# Side-chain swaps in an antibody Fv against primosomal protein N'

The target is bacterial primosomal protein N' (replication factor Y), a superfamily II helicase.

Target sequence, whose residues carry no prefix: MPLCPHDKQLLDESASGFDCPACGRHFGSQPLCPECGEALKVLKACGAVDYFCKTHGMVSRSRAIVS

Starting Fv, numbered sequentially along its heavy (H:) and light (L:) chains: VH: QVQLPESGPRLVKPSETLSLTCSVSGEFNPDEIYRWTWIRQHPGKGLEWIGNILDPEMIHYSPSLKTRLTISIDTSKNQFYLRLNSATAADTAVYYCARARYYDEDEEDEDNPELVWGQGTTVTVSS VL: DIVMTQSPLSLPVTPGEPASISCRSSQSLVTISGNLVLDWYLQKPGQSPQLLIYLASNRFSGVPDRFSGSGSGTYFTLKISRVEAEDVGVYYCMQSVDDSSTFGQGTKVEIK

Computed backbone of the complex, before any changes:
Amino acid sequence: MPLCPHDKQLLDESASGFDCPACGRHFGSQPLCPECGEALKVLKACGAVDYFCKTHGMVSRSRAIVS
Amino acid sequence: QVQLPESGPRLVKPSETLSLTCSVSGEFNPDEIYRWTWIRQHPGKGLEWIGNILDPEMIHYSPSLKTRLTISIDTSKNQFYLRLNSATAADTAVYYCARARYYDEDEEDEDNPELVWGQGTTVTVSS
Amino acid sequence: DIVMTQSPLSLPVTPGEPASISCRSSQSLVTISGNLVLDWYLQKPGQSPQLLIYLASNRFSGVPDRFSGSGSGTYFTLKISRVEAEDVGVYYCMQSVDDSSTFGQGTKVEIK
Repeated sequence: MPLCPHDKQLLDESASGFDCPACGRHFGSQPLCPECGEALKVLKACGAVDYFCKTHGMVSRSRAIVS
Repeated sequence: QVQLPESGPRLVKPSETLSLTCSVSGEFNPDEIYRWTWIRQHPGKGLEWIGNILDPEMIHYSPSLKTRLTISIDTSKNQFYLRLNSATAADTAVYYCARARYYDEDEEDEDNPELVWGQGTTVTVSS
Repeated sequence: DIVMTQSPLSLPVTPGEPASISCRSSQSLVTISGNLVLDWYLQKPGQSPQLLIYLASNRFSGVPDRFSGSGSGTYFTLKISRVEAEDVGVYYCMQSVDDSSTFGQGTKVEIK
């Protein structure tokens, strides 16, 4: 589960993304690069979904952030 | 047709390094991003994920093995490697390599997913 | 680690009848991008594992229509609408939502 970028708490799933139970913020499903904040490309494979920043390359699943 | 033969010593002595190579037959495509995975299966048991490496080089290890484990790739040779230091009898298993190709969700070209498994190689760790 | 629990562990089947295998995860398998990273594999006797279903519900190339996958969050199901003799083997679910992956224990499907 992704973390809230503001308070680092685990987010809850919602119908259209994620909600922070601590601060009440809502986040969409658009992953962002932790280095520059740009939208990550979502790459799919058999057995995997991973993220790619056009500037910074592959981003680990644990480091990708919510929008 | 892409194949992934695994190779390396079939018998390893305790405390030595277990080393395996996965060779890729077929063309290298530098425009593609691949996920390379090692998986093992102990005798009479289920499948265990060991680790993977992505293109570009991003490496993940099974937490239970990571202190002994090195995974690497040499793209110029189309070879994918496993090294497991300080082998014990508990490392006796069939070892498989696998390769998956990534596709971009946004490009609408998901009709050609690719996953290739090697045939597996048995490694025995014994005196 | 995310624990994957399969049920049943042994499944005797009669050809022509439906079969169902479940897989429960200790944590949600939803990615930050909204995808479900749960796969199903079949290992036939003496063979390498082969992929059946990827990303919860997508049938891999060459897999017959009688196989289907579904689920959400922490509970996933593989269904075989009419079992054939060639479907015997051990079925595994696998998650790859985090940086590491975890297999279920396996479900052995046999003709009774």

Every structure and outcome here is a computed prediction, and none has been measured in a laboratory.

1. The first mutant pairs H:R101K, at a residue that only grazes target K44 and A45, with L:S101D, at one with no lasting contact. When these swaps are introduced, the predicted complex is tighter, and the mutant becomes the incumbent, the best design so far. H:K101 stays peripheral, while L:D101 forms a salt bridge with R61. That charge pairing is a plausible reason, though neither swap is tested alone.

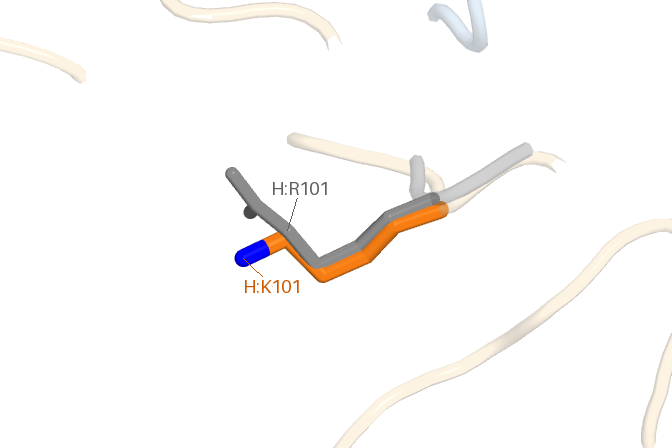
The H:R101K site, with no target residue near enough to draw; close-ups show old side chains in gray, new ones in orange and target residues in blue. Here and below, any dashes link polar atoms that lie close in one sampled model; the text counts only contacts that most of the models share.

2. H:R35Y replaces an arginine that touches A48 and pairs with D50, close to the like charge of R61; L:S96D replaces a serine hydrogen-bonded to R61. Applied to the incumbent, the pair is predicted to harm binding and is dropped. L:D96 gains a salt bridge with R61, but H:Y35 keeps only the A48 contact. Leaving D50 without its positive partner may cost more than the new bridge returns.

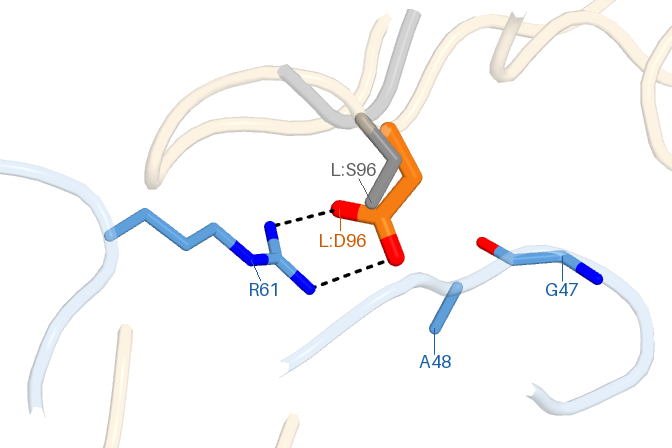
L:S96D with target G47, A48 and R61.

3. L:S33H changes a serine that lies against P31 and V42 and hydrogen-bonds to Y51; L:D39Y changes an aspartate resting on G47. Once both are made, the binder is expected to grip more loosely, so the incumbent stays. L:H33 keeps the Y51 bond but trades P31 and V42 for V49, and L:Y39 bonds to the backbone of C46 and A48. The larger rings may disturb the fit, since H:R35 loses A48 and H:L115 loses C46.

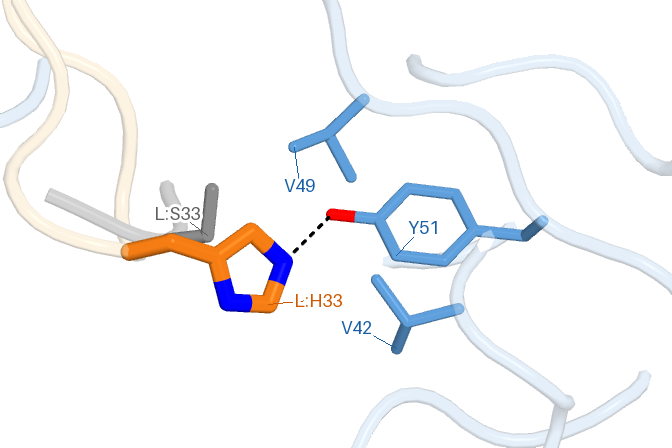
L:S33H with target V42, V49 and Y51, the old binder overlaid on the new pose.

4. H:I33M alters a CDR-H1 residue touching F52, and L:A56V one with no stable contact. This variant gains predicted affinity, and both swaps are carried forward. H:M33 now spans target L43, F52 and M58, while L:V56 still makes no stable contact. Flexible methionine probably suits this hydrophobic patch, although an indirect contribution from the valine cannot be excluded.

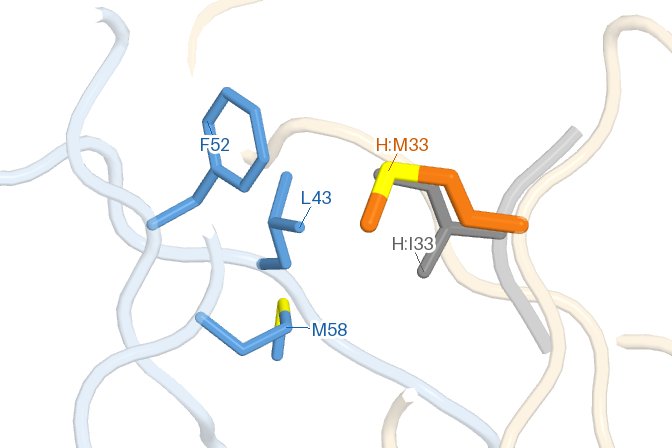
H:I33M with target L43, F52 and M58.

5. L:V30L lengthens a side chain lying against E13 and F18, and L:V97A trims one that skims R61. The prediction for this entry is essentially no change, so neither is kept. L:L30 adds packing and a backbone hydrogen bond with M1, while L:T31 loses its bond to Y51. The gains and losses may simply cancel.

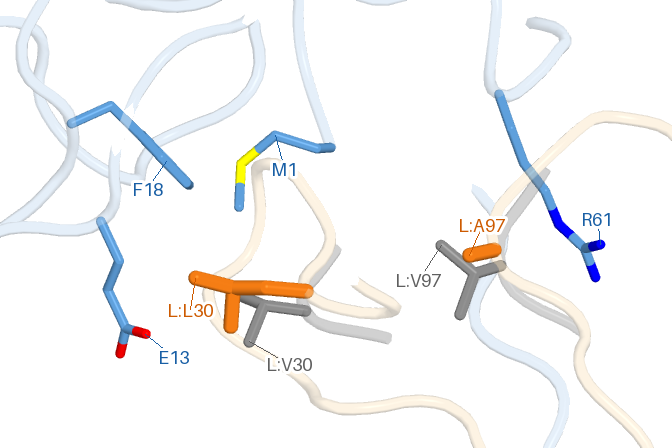
L:V30L and L:V97A with target M1, E13, F18 and R61.

6. H:Y103F removes the hydroxyl from a residue that rests on K44 and pairs with its backbone; H:P113S replaces a proline against C46. Given these swaps, expected binding is about the same, and the incumbent stands. H:F103 preserves the K44 contacts, suggesting that the hydroxyl is dispensable. H:S113 hardly reaches C46, at no evident cost.

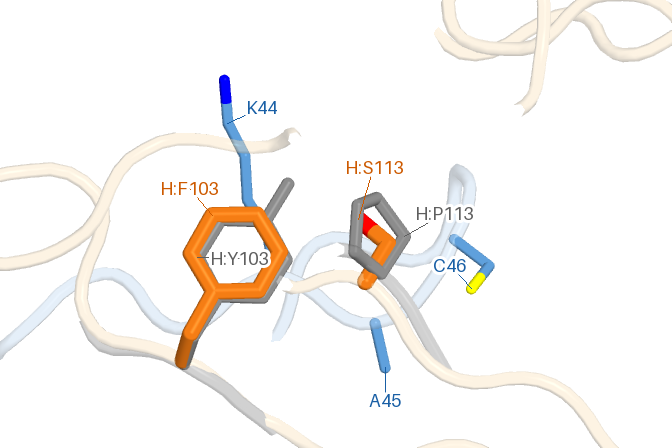
H:Y103F and H:P113S with target K44, A45 and C46.

7. H:L54I reshapes a leucine touching target D50 and M58, and L:D39N neutralizes the aspartate beside G47. When they are introduced, the modelled complex is about as tight as before, and neither is adopted. H:I54 keeps only M58, while L:N39 adds a hydrogen bond to the G47 backbone. Both positions seem to accept a replacement of similar size.

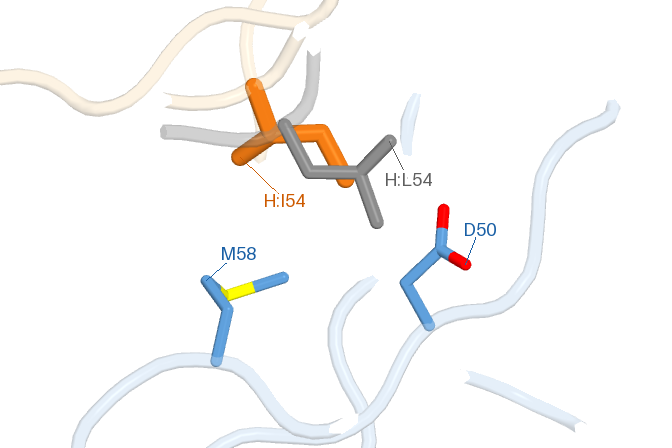
H:L54I with target D50 and M58.

8. H:P113T and H:L115I both alter CDR-H3 residues lying against C46. Applied together, they are predicted to be neutral and are left behind. H:I115 holds the contact and H:T113 nearly loses it. As in mutant 6, the proline's contact with C46 appears to matter little.

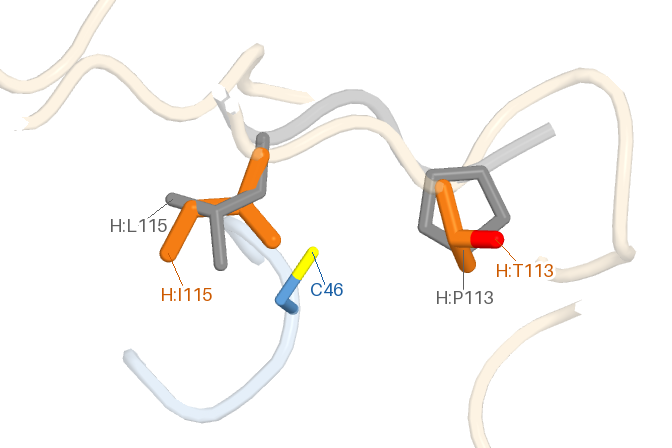
H:L115I and H:P113T with target C46.

9. H:M33W replaces the methionine spanning target L43, F52 and M58, and L:S28L replaces a serine touching M1. Once these are made, the predicted grip is looser, and the incumbent remains. H:W33 loses L43, L:L28 shifts to P5, and neighbouring CDR-L1 residues lose contacts with E13, Y51 and P2. The rigid indole may fit the patch poorly, or the leucine may pull its loop out of place.

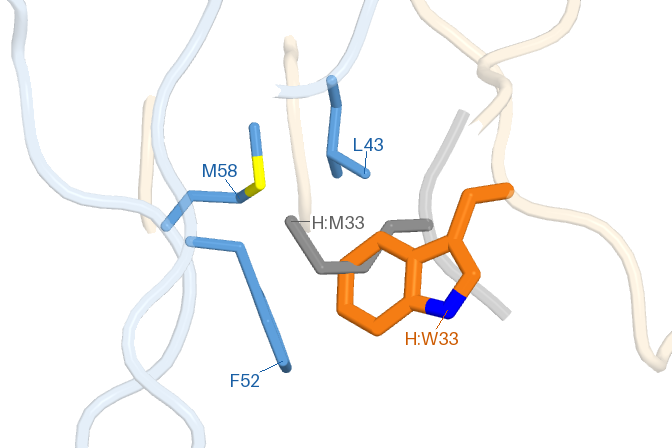
H:M33W with target L43, F52 and M58.

10. H:K101W changes the lysine grazing K44 and A45, and L:D98R reverses the charge of a residue whose backbone bonds to R61. The variant roughly keeps the incumbent's predicted affinity and is not taken up. H:W101 remains marginal, and L:R98 makes the same bond. A contact made through the backbone probably explains why so drastic a swap is tolerated there.

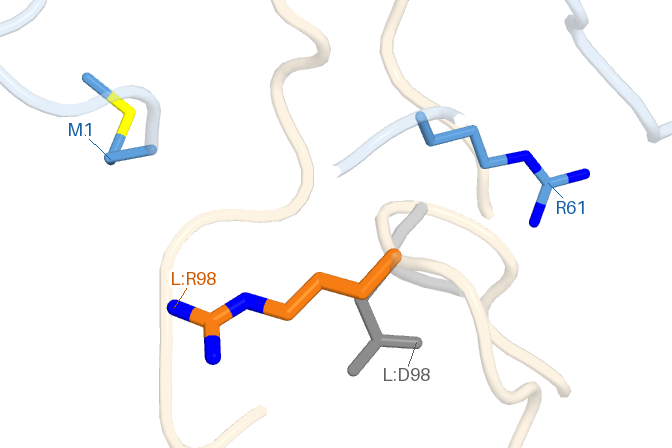
L:D98R with target M1 and R61.

11. L:D39N, beside G47, now comes with L:D99I, replacing an aspartate that hydrogen-bonds to S62 and to the backbone of R61 and S62. This entry is a large predicted regression and is discarded. L:N39 again bonds to G47, but L:I99 merely touches S60, and several CDR-L1 contacts disappear. Because L:D39N is tolerated in mutant 7, suspicion falls on L:D99I, whose hydrocarbon side chain cannot accept hydrogen bonds.

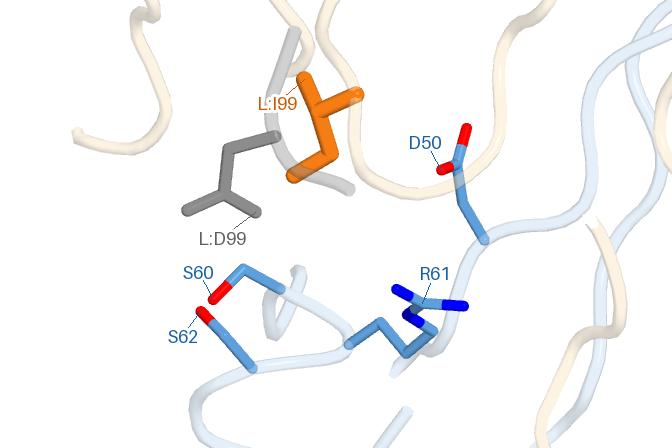
L:D99I with target D50, S60, R61 and S62.

12. L:N35L and L:V37L place leucines at CDR-L1 positions that both touch V49. Given this pair, expected binding is diminished, so the incumbent is retained. Both leucines still meet V49, while L:V30 loses F18, L:T31 loses its Y51 bond and H:E105 loses its salt bridge with K44. The local contacts do not explain the result, though the scattered losses hint at a shifted fit.

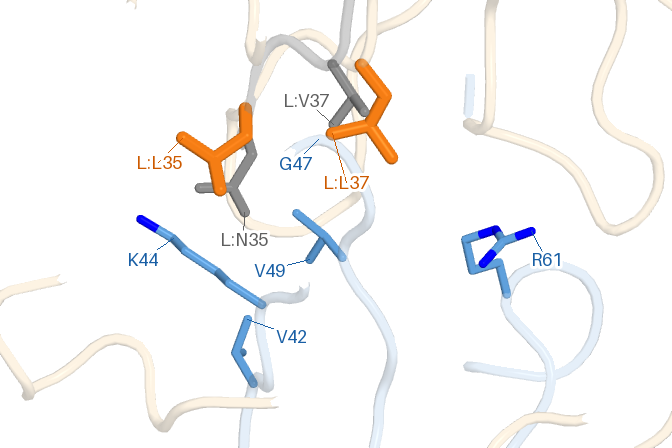
L:N35L and L:V37L with target V42, K44, G47, V49 and R61.

13. H:Y102D replaces a tyrosine that lies against target L43, A45 and M58 and hydrogen-bonds to D50; L:V97G removes a side chain brushing R61. When both are introduced, the computed complex is weaker, and the mutant is set aside. H:D102 loses A45, M58 and the hydrogen bond, and puts a negative charge beside D50. Repulsion and lost packing are likely causes, although glycine could also loosen CDR-L3.

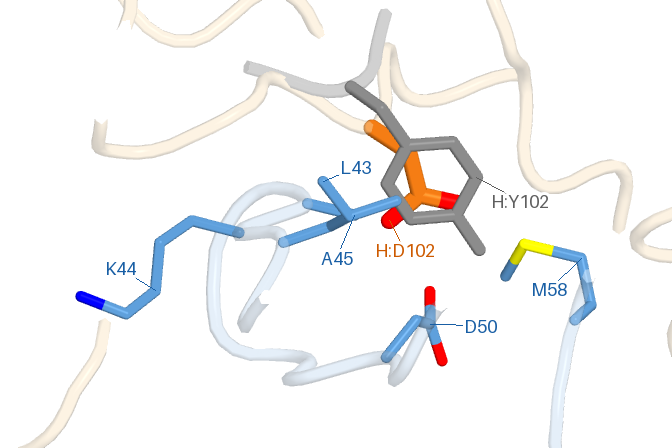
H:Y102D with target L43, K44, A45, D50 and M58.

14. H:L54I, at the leucine touching target D50 and M58, returns with H:A100L, at an alanine against A45. Applied to the incumbent, the swaps are predicted to be neutral, and neither is kept. H:L100 extends to C46, but H:I54 again gives up D50, and H:D55 and H:Y102 lose target M58. Packing seems to be redistributed without net benefit.

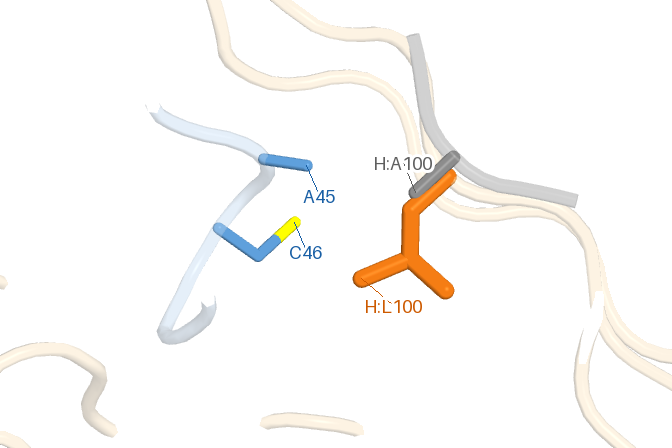
H:A100L with target A45 and C46.

15. L:S28K changes the serine touching M1, and L:I32T changes an isoleucine nestled among P2, P31, Y51, A64, I65 and V66. Once they are made, the binder is predicted to grip more tightly, and this mutant becomes the incumbent. L:K28 forms a salt bridge with E13 and a backbone hydrogen bond with M1. L:T32 gives up P2 and I65, but its backbone and that of L:S33 now bond to Y51. Charge pairing and a better-seated loop may both help, and their shares cannot be separated.

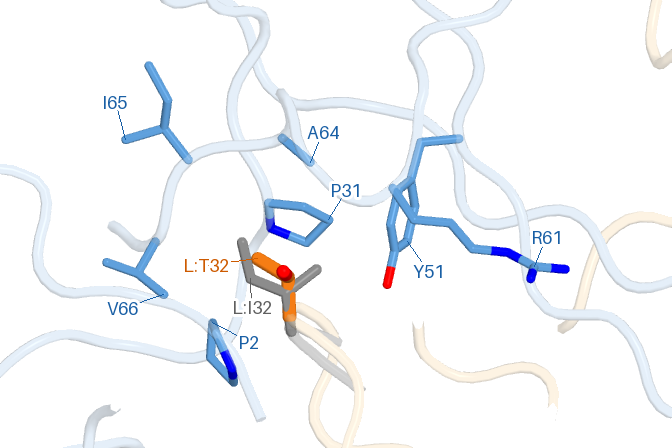
L:I32T with target P2, P31, Y51, R61, A64, I65 and V66.

The best design overall is mutant 15, which carries H:I33M, H:R101K, L:S28K, L:I32T, L:A56V and L:S101D. Its predicted binding is far better than that of the starting Fv, and its interface is modelled with confidence.

Final sequence: VH: QVQLPESGPRLVKPSETLSLTCSVSGEFNPDEMYRWTWIRQHPGKGLEWIGNILDPEMIHYSPSLKTRLTISIDTSKNQFYLRLNSATAADTAVYYCARAKYYDEDEEDEDNPELVWGQGTTVTVSS VL: DIVMTQSPLSLPVTPGEPASISCRSSQKLVTTSGNLVLDWYLQKPGQSPQLLIYLVSNRFSGVPDRFSGSGSGTYFTLKISRVEAEDVGVYYCMQSVDDSDTFGQGTKVEIK

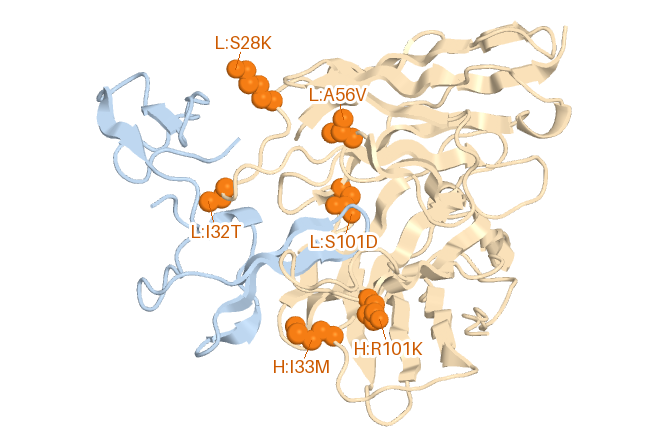
The whole final complex, with the target in pale blue, the binder in pale orange and side chains that differ from the start as orange spheres.

The predictions favor a binder that answers the target's exposed charges and polar groups. In CDR-L3, that means aspartate at L:99 to hydrogen-bond with R61 and S62, and aspartate at L:101 to pair with R61. Target D50 is served by arginine at H:35 and tyrosine at H:102, and E13 by lysine at L:28. For packing, they favor a flexible hydrophobic residue such as methionine at H:33, across target L43, F52 and M58, and small polar residues at L:32 and L:33 beside Y51. Because the swaps come in pairs, each of these preferences is an inference.

The predictions argue against a hydrophobic residue at L:99 above all. They also disfavor designs with an acid at H:102, no positive charge at H:35, bulky rings at H:33, L:33 or L:39, leucine at L:28, or leucines at both L:35 and L:37. Positions that bond through their backbone, such as H:103 and L:98, or touch the target lightly, such as H:101 and H:113, appear more forgiving.